The site on this substrate-binding domain-containing protein from Rhizobium indicum poses a mixed chemical problem: an exposed strand edge needs hydrogen-bond partners, while the neighbouring helices intersperse nonpolar side chains with polar and charged ones. The binder is a 63-residue miniprotein. All structures and binding effects here are computed estimates and would need confirmation by experiment.

Target sequence: MRFKKRNPLLGLLRLGVSESFAHICLSDLMTRLEQQYPKLKTSVTVGDTGMISALLNEHQLDIAVISEPGVASHIHRVPIGRNELAWIASSRLKLPSGILTPADLAQNHIIVSPHTARLHTTMTNWFSMGGTAPSRVSTCNSLSVTLSMIRSGFAIGLVPVRLVADELQRGELVAVPVTVPVESHRVFLCYQIVEFGPDLEAIVGLTKELIAHHQLFR

Starting binder: MSESDYAFRSVIRYLKANKDNIESVTVKKLGGGIYRLRIVFKSGTILTIYDSRKTIERLLKAV

A model of the two together, with the target as the first chain:
């Protein structure tokens, strides 16, 4: 009863998440939902912020976890932390020693998310703060493909640190020391204002617990 | 594959652990290099992933 919404969707929870969340937390979330709410059906969609925001705005999702969302006024946004970012390079790249300025980094091939993503704006602003711009920028709408290209040494990218924590620890990738700090991104738990009630509040609480447990956002 | 393949590690773990509970798997090409993977579980749970061909192909190895 508690997750059988008054909207007769047959007790269906429609959840949207970013690739970062799915990489780290999705298995635990799905397992916890099944354990705590065995009669609840779930539909989980993984995509970029633009896609998830659009689905949420169109009432195709009940709840979402996304960075810096572009959502309509009927969507409530709860801040749940910040996604820490860094310039990530393959350890095989021969970078200048020491702490790099934006001008130093601008000499490299840069890969980043598409212009509609917050990461692209963060990249542009970061170089602008150093009075420069990268000479070569590639955009990619897949974080998985972006990480593969960084690992191969094709490009240097601005990515969430949590996604590459193991590779950083193993020394396969490096976080480039830089003179200008990279601004972290705000992460929000978003949901339909008209759908909020005890059942959705419980899911919001569970999602917050999992994010905190995995130390996904700060 | 390699331990350095870090894309969707949590999802791959879930798929491997729940392989016997998968009811259907479909893939649709959407254009622009984007594919939709849809997995329906016997419980009625649905997992939908929009990503590149390479990522979707890797996920399919786990089902």
């Amino acid at each position: 009863m508690r997750f059988k919404k008054r909207n007769p969707l047959l007790g269906l929870l429609r959840l949207g998440v970013s690739e970062s969340f799915a990489h780290i937390c999705l298995s635990d979330l799905m397992t916890r939902l099944e354990q705590q709410y065995p009669k609840l059906k779930t539909s989980v969609t993984v995509g970029d912020t633009g896609m998830i925001s659009a689905l949420l705005n169109e009432h195709q999702l009940d709840i979402a976890v996304i960075s810096e969302p572009g959502v309509a006024s009927h969507i409530h946004r709860v801040p749940i932390g910040r996604n820490e970012l860094a310039w990530i390079a393959s350890s095989r790249l021969k970078l200048p020693s020491g702490i790099l300025t934006p001008a130093d980094l601008a000499q490299n091939h840069i890969i980043v998310s598409p212009h509609t993503a917050r990461l692209h704006t963060t990249m542009t602003n970061w170089f602008s703060m150093g009075g420069t711009a990268p000479s070569r920028v590639s955009t990619c709408n897949s974080l998985s493909v972006t990480l593969s290209m960084i690992r191969s040494g094709f490009a240097i990218g601005l990515v969430p640190v949590r996604l590459v924590a193991d590779e950083l620890q193993r020394g396969e990738l490096v976080a480039v020391p830089v003179t200008v700090p990279v601004e972290s991104h705000r992460v929000f738990l978003c949901y339909q204002i008209v759908e909020f009630g005890p059942d959705l509040e419980a899911i919001v609480g569970l999602t917050k617990e999992l994010i905190a447990h995995h130390q996904l956002f700060r | 594959m390699s331990e350095s393949d870090y894309a969707f590690r949590s999802v791959i773990r879930y798929l491997k652990a729940n392989k016997d509970n998968i009811e259907s798997v479909t893939v649709k090409k959407l254009g622009g290099g984007i594919y939709r993977l849809r997995i329906v579980f016997k419980s009625g749970t649905i997992l939908t992933i929009y990503d590149s061909r390479k990522t979707i192909e890797r996920l399919l190895k786990a089902v």

The binder's third strand pairs with target T42, V44 and V46, and its first helix and preceding loop lie against target A22 to M30. Each trial is compared with the parent, the best design so far.

Trial 1, Y to V at position 6, is predicted to parallel the parent in binding. The tyrosine rests against target L147, R151 and E167 and hydrogen-bonds to R151, whereas valine only grazes E167. These loop contacts appear dispensable.

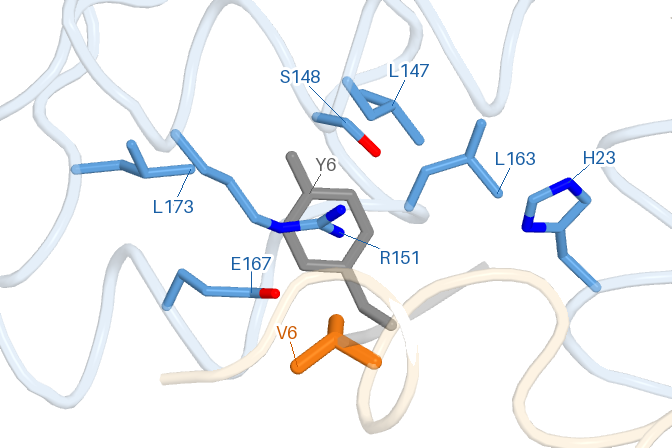
Y to V at position 6 near target L147, R151 and E167, with the old side chain gray, the new one orange and target residues blue. Each close-up shows one of several predicted models, with close polar atoms joined by dashes; the text goes by what most predictions agree on, which may be fewer bonds.

Trial 2, S to I at position 10, is expected to give a looser binder. Serine sits against target I24 and hydrogen-bonds to the backbone at H23 and S27. Isoleucine keeps only glancing contact, and binder V11 leaves target A22. A branched side chain is probably too bulky for so close an approach.

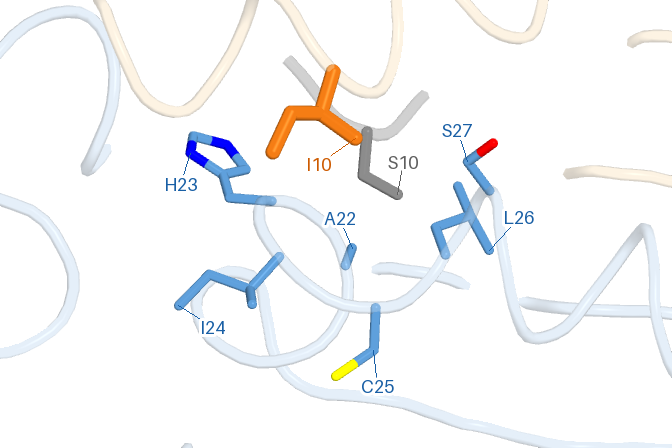
S to I at position 10, beside target H23, I24 and S27.

Trial 3, Y to R at position 6 with A to S at position 7, is predicted to leave binding essentially unchanged. Arginine trades the tyrosine's contacts for a salt bridge with target D166 but also approaches the positive R170, so attraction and repulsion may cancel. Serine touches target S144 as alanine does.

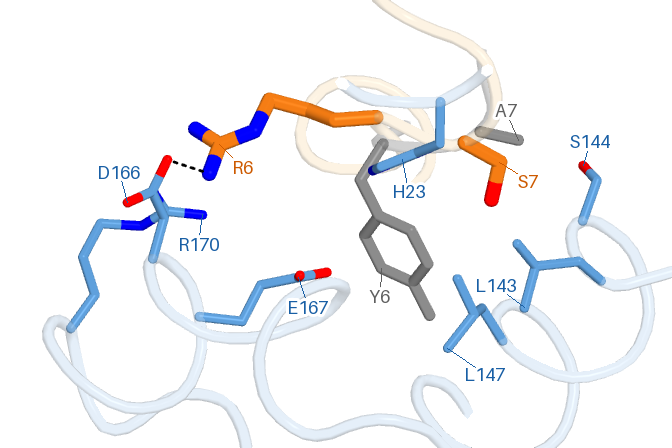
Y to R at position 6 and A to S at position 7, with target S144, D166 and R170.

In trial 4, I to L at position 49, computed affinity is maintained. Both isomers lie against target V46. Some hydrogen bonds lapse, including the backbone bond from binder Y50 to target V46, without evident cost.

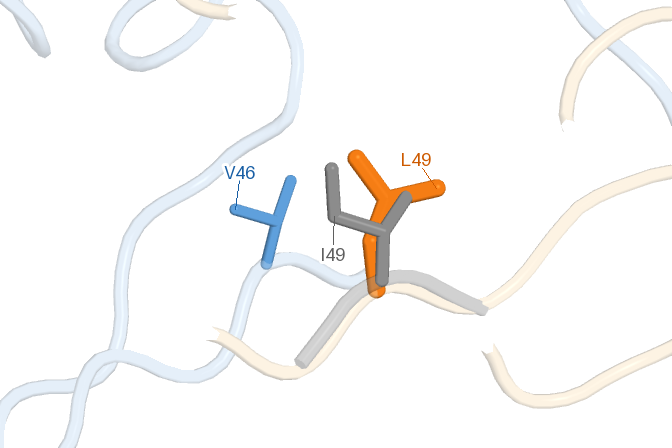
I to L at position 49, next to target V46.

Trial 5, G to H at position 32 with I to M at position 34, is modelled to engage the target about as strongly as the parent. Histidine, like glycine, merely brushes target N141, while the flexible methionine settles against it. Added contact with this polar loop residue seems to be worth little.

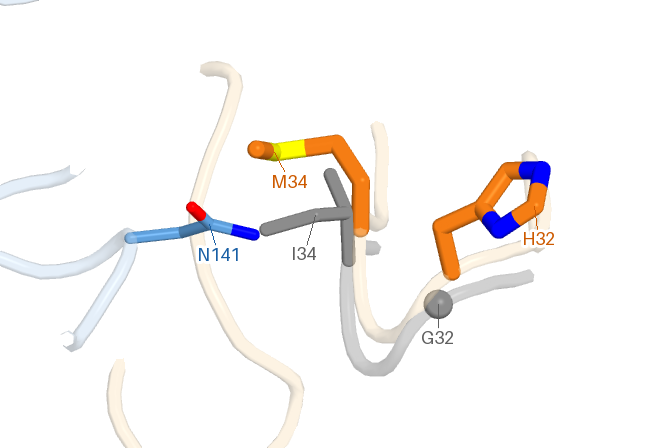
G to H at position 32 and I to M at position 34, near target N141.

Trial 6, D to L at position 51, is predicted to underperform the parent by a wide margin. The aspartate, at the end of the binder's third strand, hydrogen-bonds to target S142 but lies near the like-charged E19. Leucine removes the repulsion yet finds no lasting contact, which suggests that this polar spot needs a hydrogen-bonding partner.

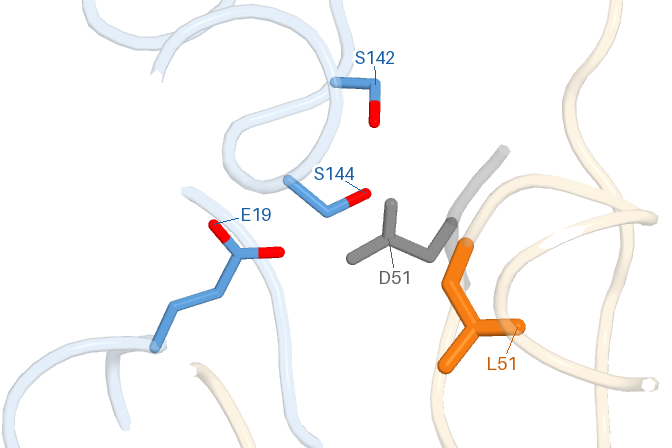
D to L at position 51, with target E19 and S142.

Trial 7, D to L at position 51 with K to E at position 54, is predicted to bind more loosely than the parent. Leucine again lacks a partner. In the binder's second helix, glutamate meets target V145, whereas lysine has no persistent contact. The computed loss is smaller than with leucine alone, so glutamate may partly compensate.

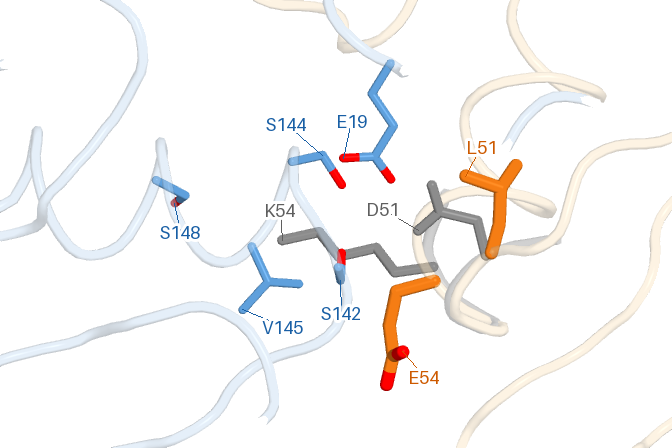
D to L at position 51 and K to E at position 54, with target E19, S142 and V145.

Trial 8, D to N at position 51, is predicted to make a better binder. Asparagine gives up the bond to target S142 and forms one with E19. Its amide is neutral and can donate hydrogen bonds, so it plausibly turns a repulsion into an attraction with little change in size. This variant becomes the parent.

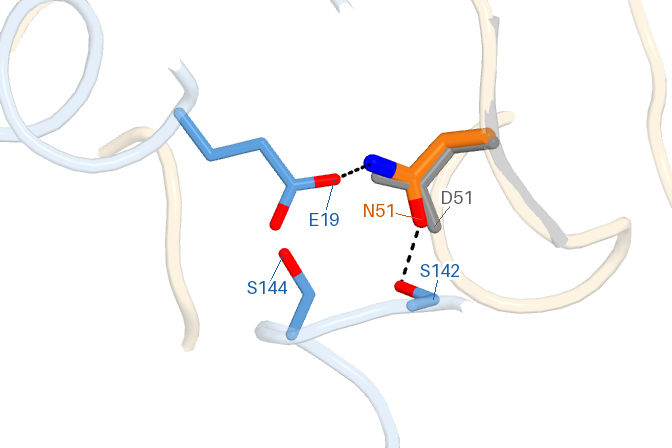
D to N at position 51, beside target E19 and S142.

In trial 9, S to G at position 10 with N to E at position 51, computed affinity decreases sharply. Glycine loses the serine's hydrogen bonds to the target helix, and binder L47 parts from target L26. Glutamate bonds to target S142 but restores negative charge beside E19. Either mutation could contribute, and this trial does not separate them.

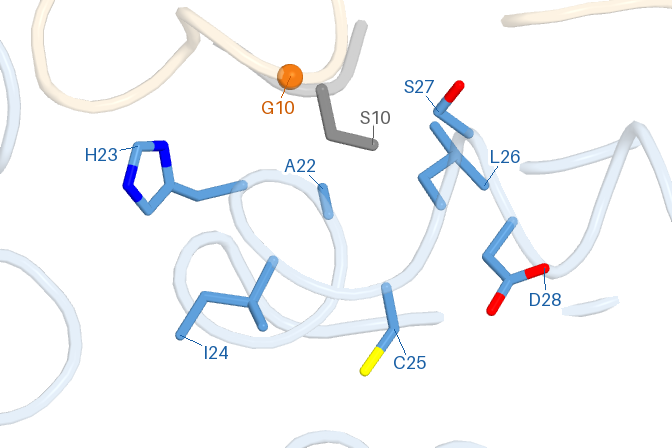
S to G at position 10, with target H23, I24, L26 and S27.

Trial 10, A to K at position 17, is modelled to bind as strongly as the parent. Alanine makes no stable contact and lysine only just reaches target T31, so this helix position seems peripheral.

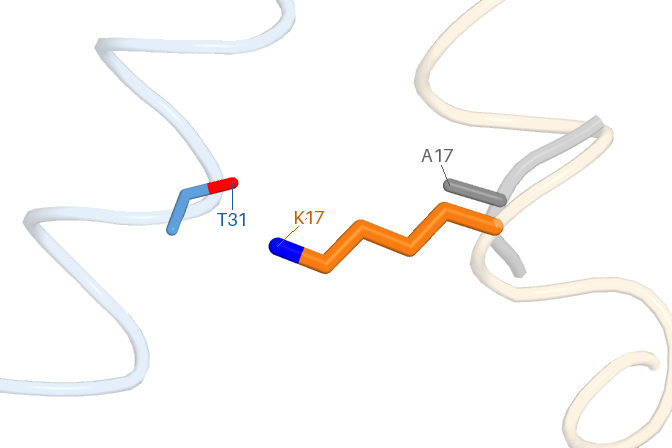
A to K at position 17, near target T31.

Trial 11, Y to V at position 6 with A to P at position 7, parallels the parent in predicted binding. In this parent the tyrosine only skims target H23 and R151, so little is lost when valine falls out of reach. Proline preserves the alanine's contact with target S144.

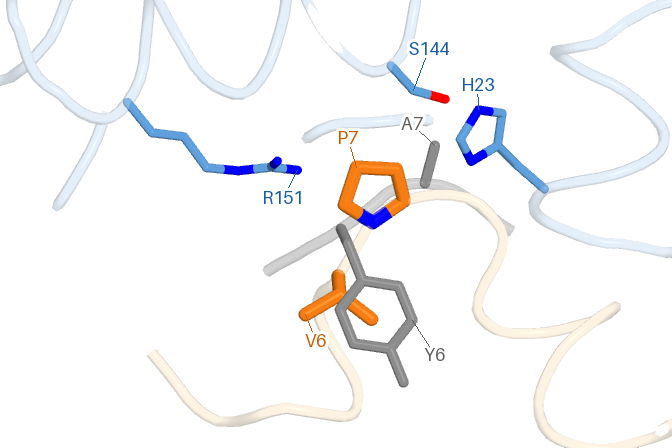
Y to V at position 6 and A to P at position 7, with target H23, S144 and R151.

Trial 12, Y to D at position 6 with T to E at position 45, is expected to give a much looser binder. The modelled binding orientation changes. Neither acid holds a contact, whereas the tyrosine lightly touches target H23 and R151, and the threonine, on the pairing strand, M30 and T42. Added negative charge may disfavor the original placement, but the contacts do not show which mutation is responsible.

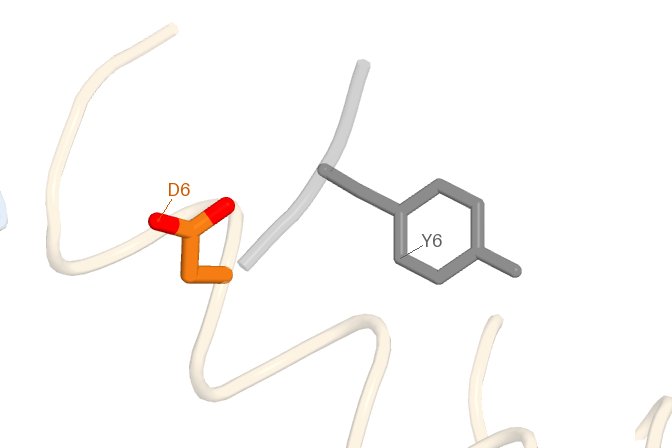
Y to D at position 6, with the old binder overlaid on the new pose and no target residue close enough to draw.

Trial 13, V to M at position 11, is predicted to leave binding about the same. Valine nestles against target A22 and L26, and methionine shifts to L26 and S27. Binder F8 loses its hydrogen bond to target H23 while binder L47 gains contact with target M30, so the changes may balance.

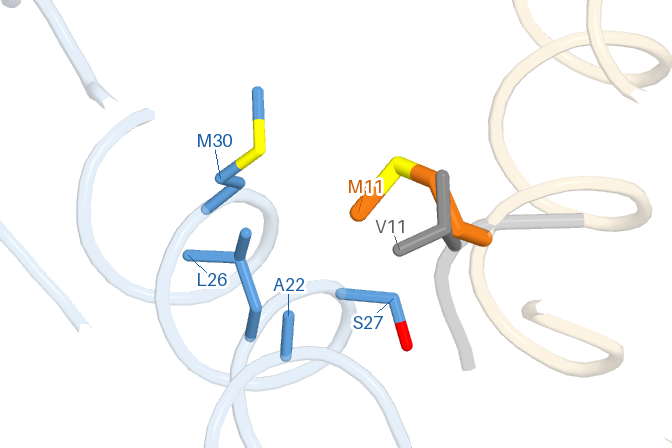
V to M at position 11, among target A22, L26 and S27.

In trial 14, F to L at position 8 with S to G at position 10, computed affinity is maintained. Of the phenylalanine's partners, target E19, A22, H23 and V46, leucine keeps only E19. Glycine retains a backbone bond to H23 but loses the serine's other contacts. Its tolerance here points toward the glutamate as the main liability in trial 9, although the leucine could be compensating.

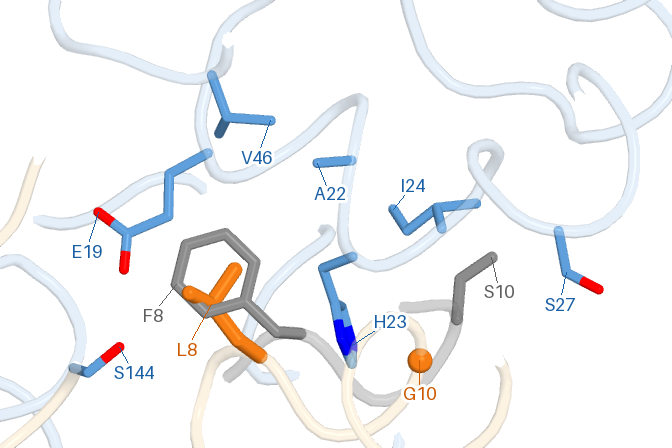
F to L at position 8 and S to G at position 10, with target E19, A22, H23 and V46.

Trial 15, Y to V at position 14, is modelled to engage the target far less strongly than the parent. Tyrosine spans target S27, M30 and E34 and hydrogen-bonds to E34. Valine keeps the first two but cannot reach E34, and binder F8 and V11 both lose target A22. The long ring and its hydroxyl probably help seat the whole helix.

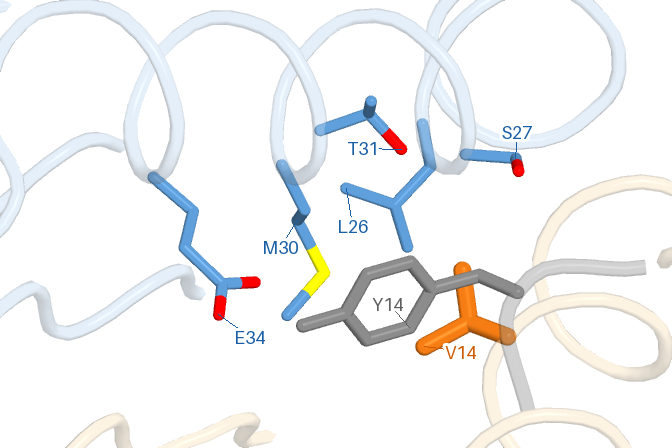
Y to V at position 14, along target S27, M30 and E34.

Trial 16, F to L at position 8 with V to A at position 11, is predicted to outperform the parent. Leucine gives up target V46 but keeps E19, A22 and the backbone bond to H23. Alanine replaces the valine's contacts with target A22 and L26 by a backbone hydrogen bond to A22. Binder R9 and S10 gain backbone bonds to target H23 and A22, respectively. Smaller side chains may let the two chains approach more closely, though neither mutation is tested alone. Both are kept.

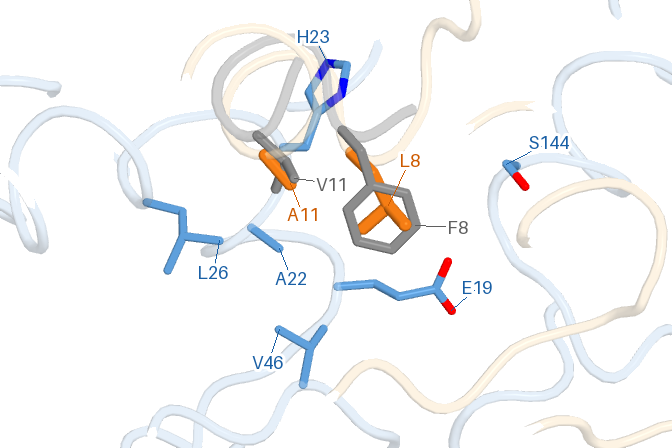
F to L at position 8 and V to A at position 11, with target E19, A22, H23 and L26.

This last variant is the best overall, carrying L8, A11 and N51. It is predicted to bind better than the starting design, and its interface is modelled with confidence.

Final binder: MSESDYALRSAIRYLKANKDNIESVTVKKLGGGIYRLRIVFKSGTILTIYNSRKTIERLLKAV

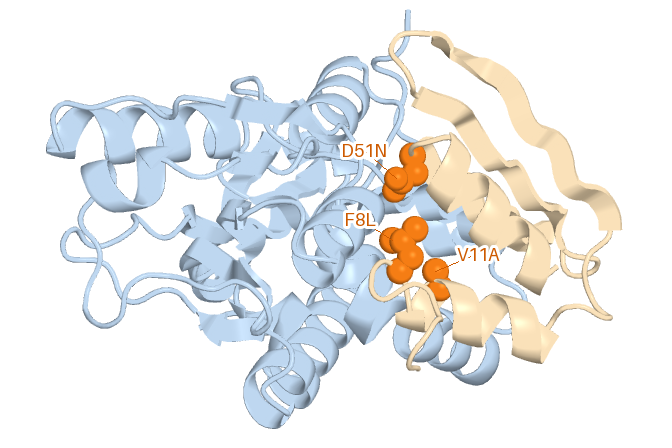
The final complex, with the target pale blue, the binder pale orange and side chains that differ from the start as orange spheres.

The predictions favor a binder whose I46, T48 and Y50 pair through the backbone with the target's strand edge, with nonpolar residues at 47 and 49 covering target L26, V44 and V46. They favor a neutral hydrogen-bond donor at binder position 51, facing target E19, and a tyrosine at 14 that reaches target E34. Near target A22 and H23, they favor leucine at 8 together with alanine at 11, and a small residue such as serine at 10. Binder positions 6, 7, 17, 32 and 34 accept several substitutions without predicted gain. The changes to avoid are leucine or an acid at 51, branched bulk at 10, a short side chain at 14, and acids introduced together at 6 and 45.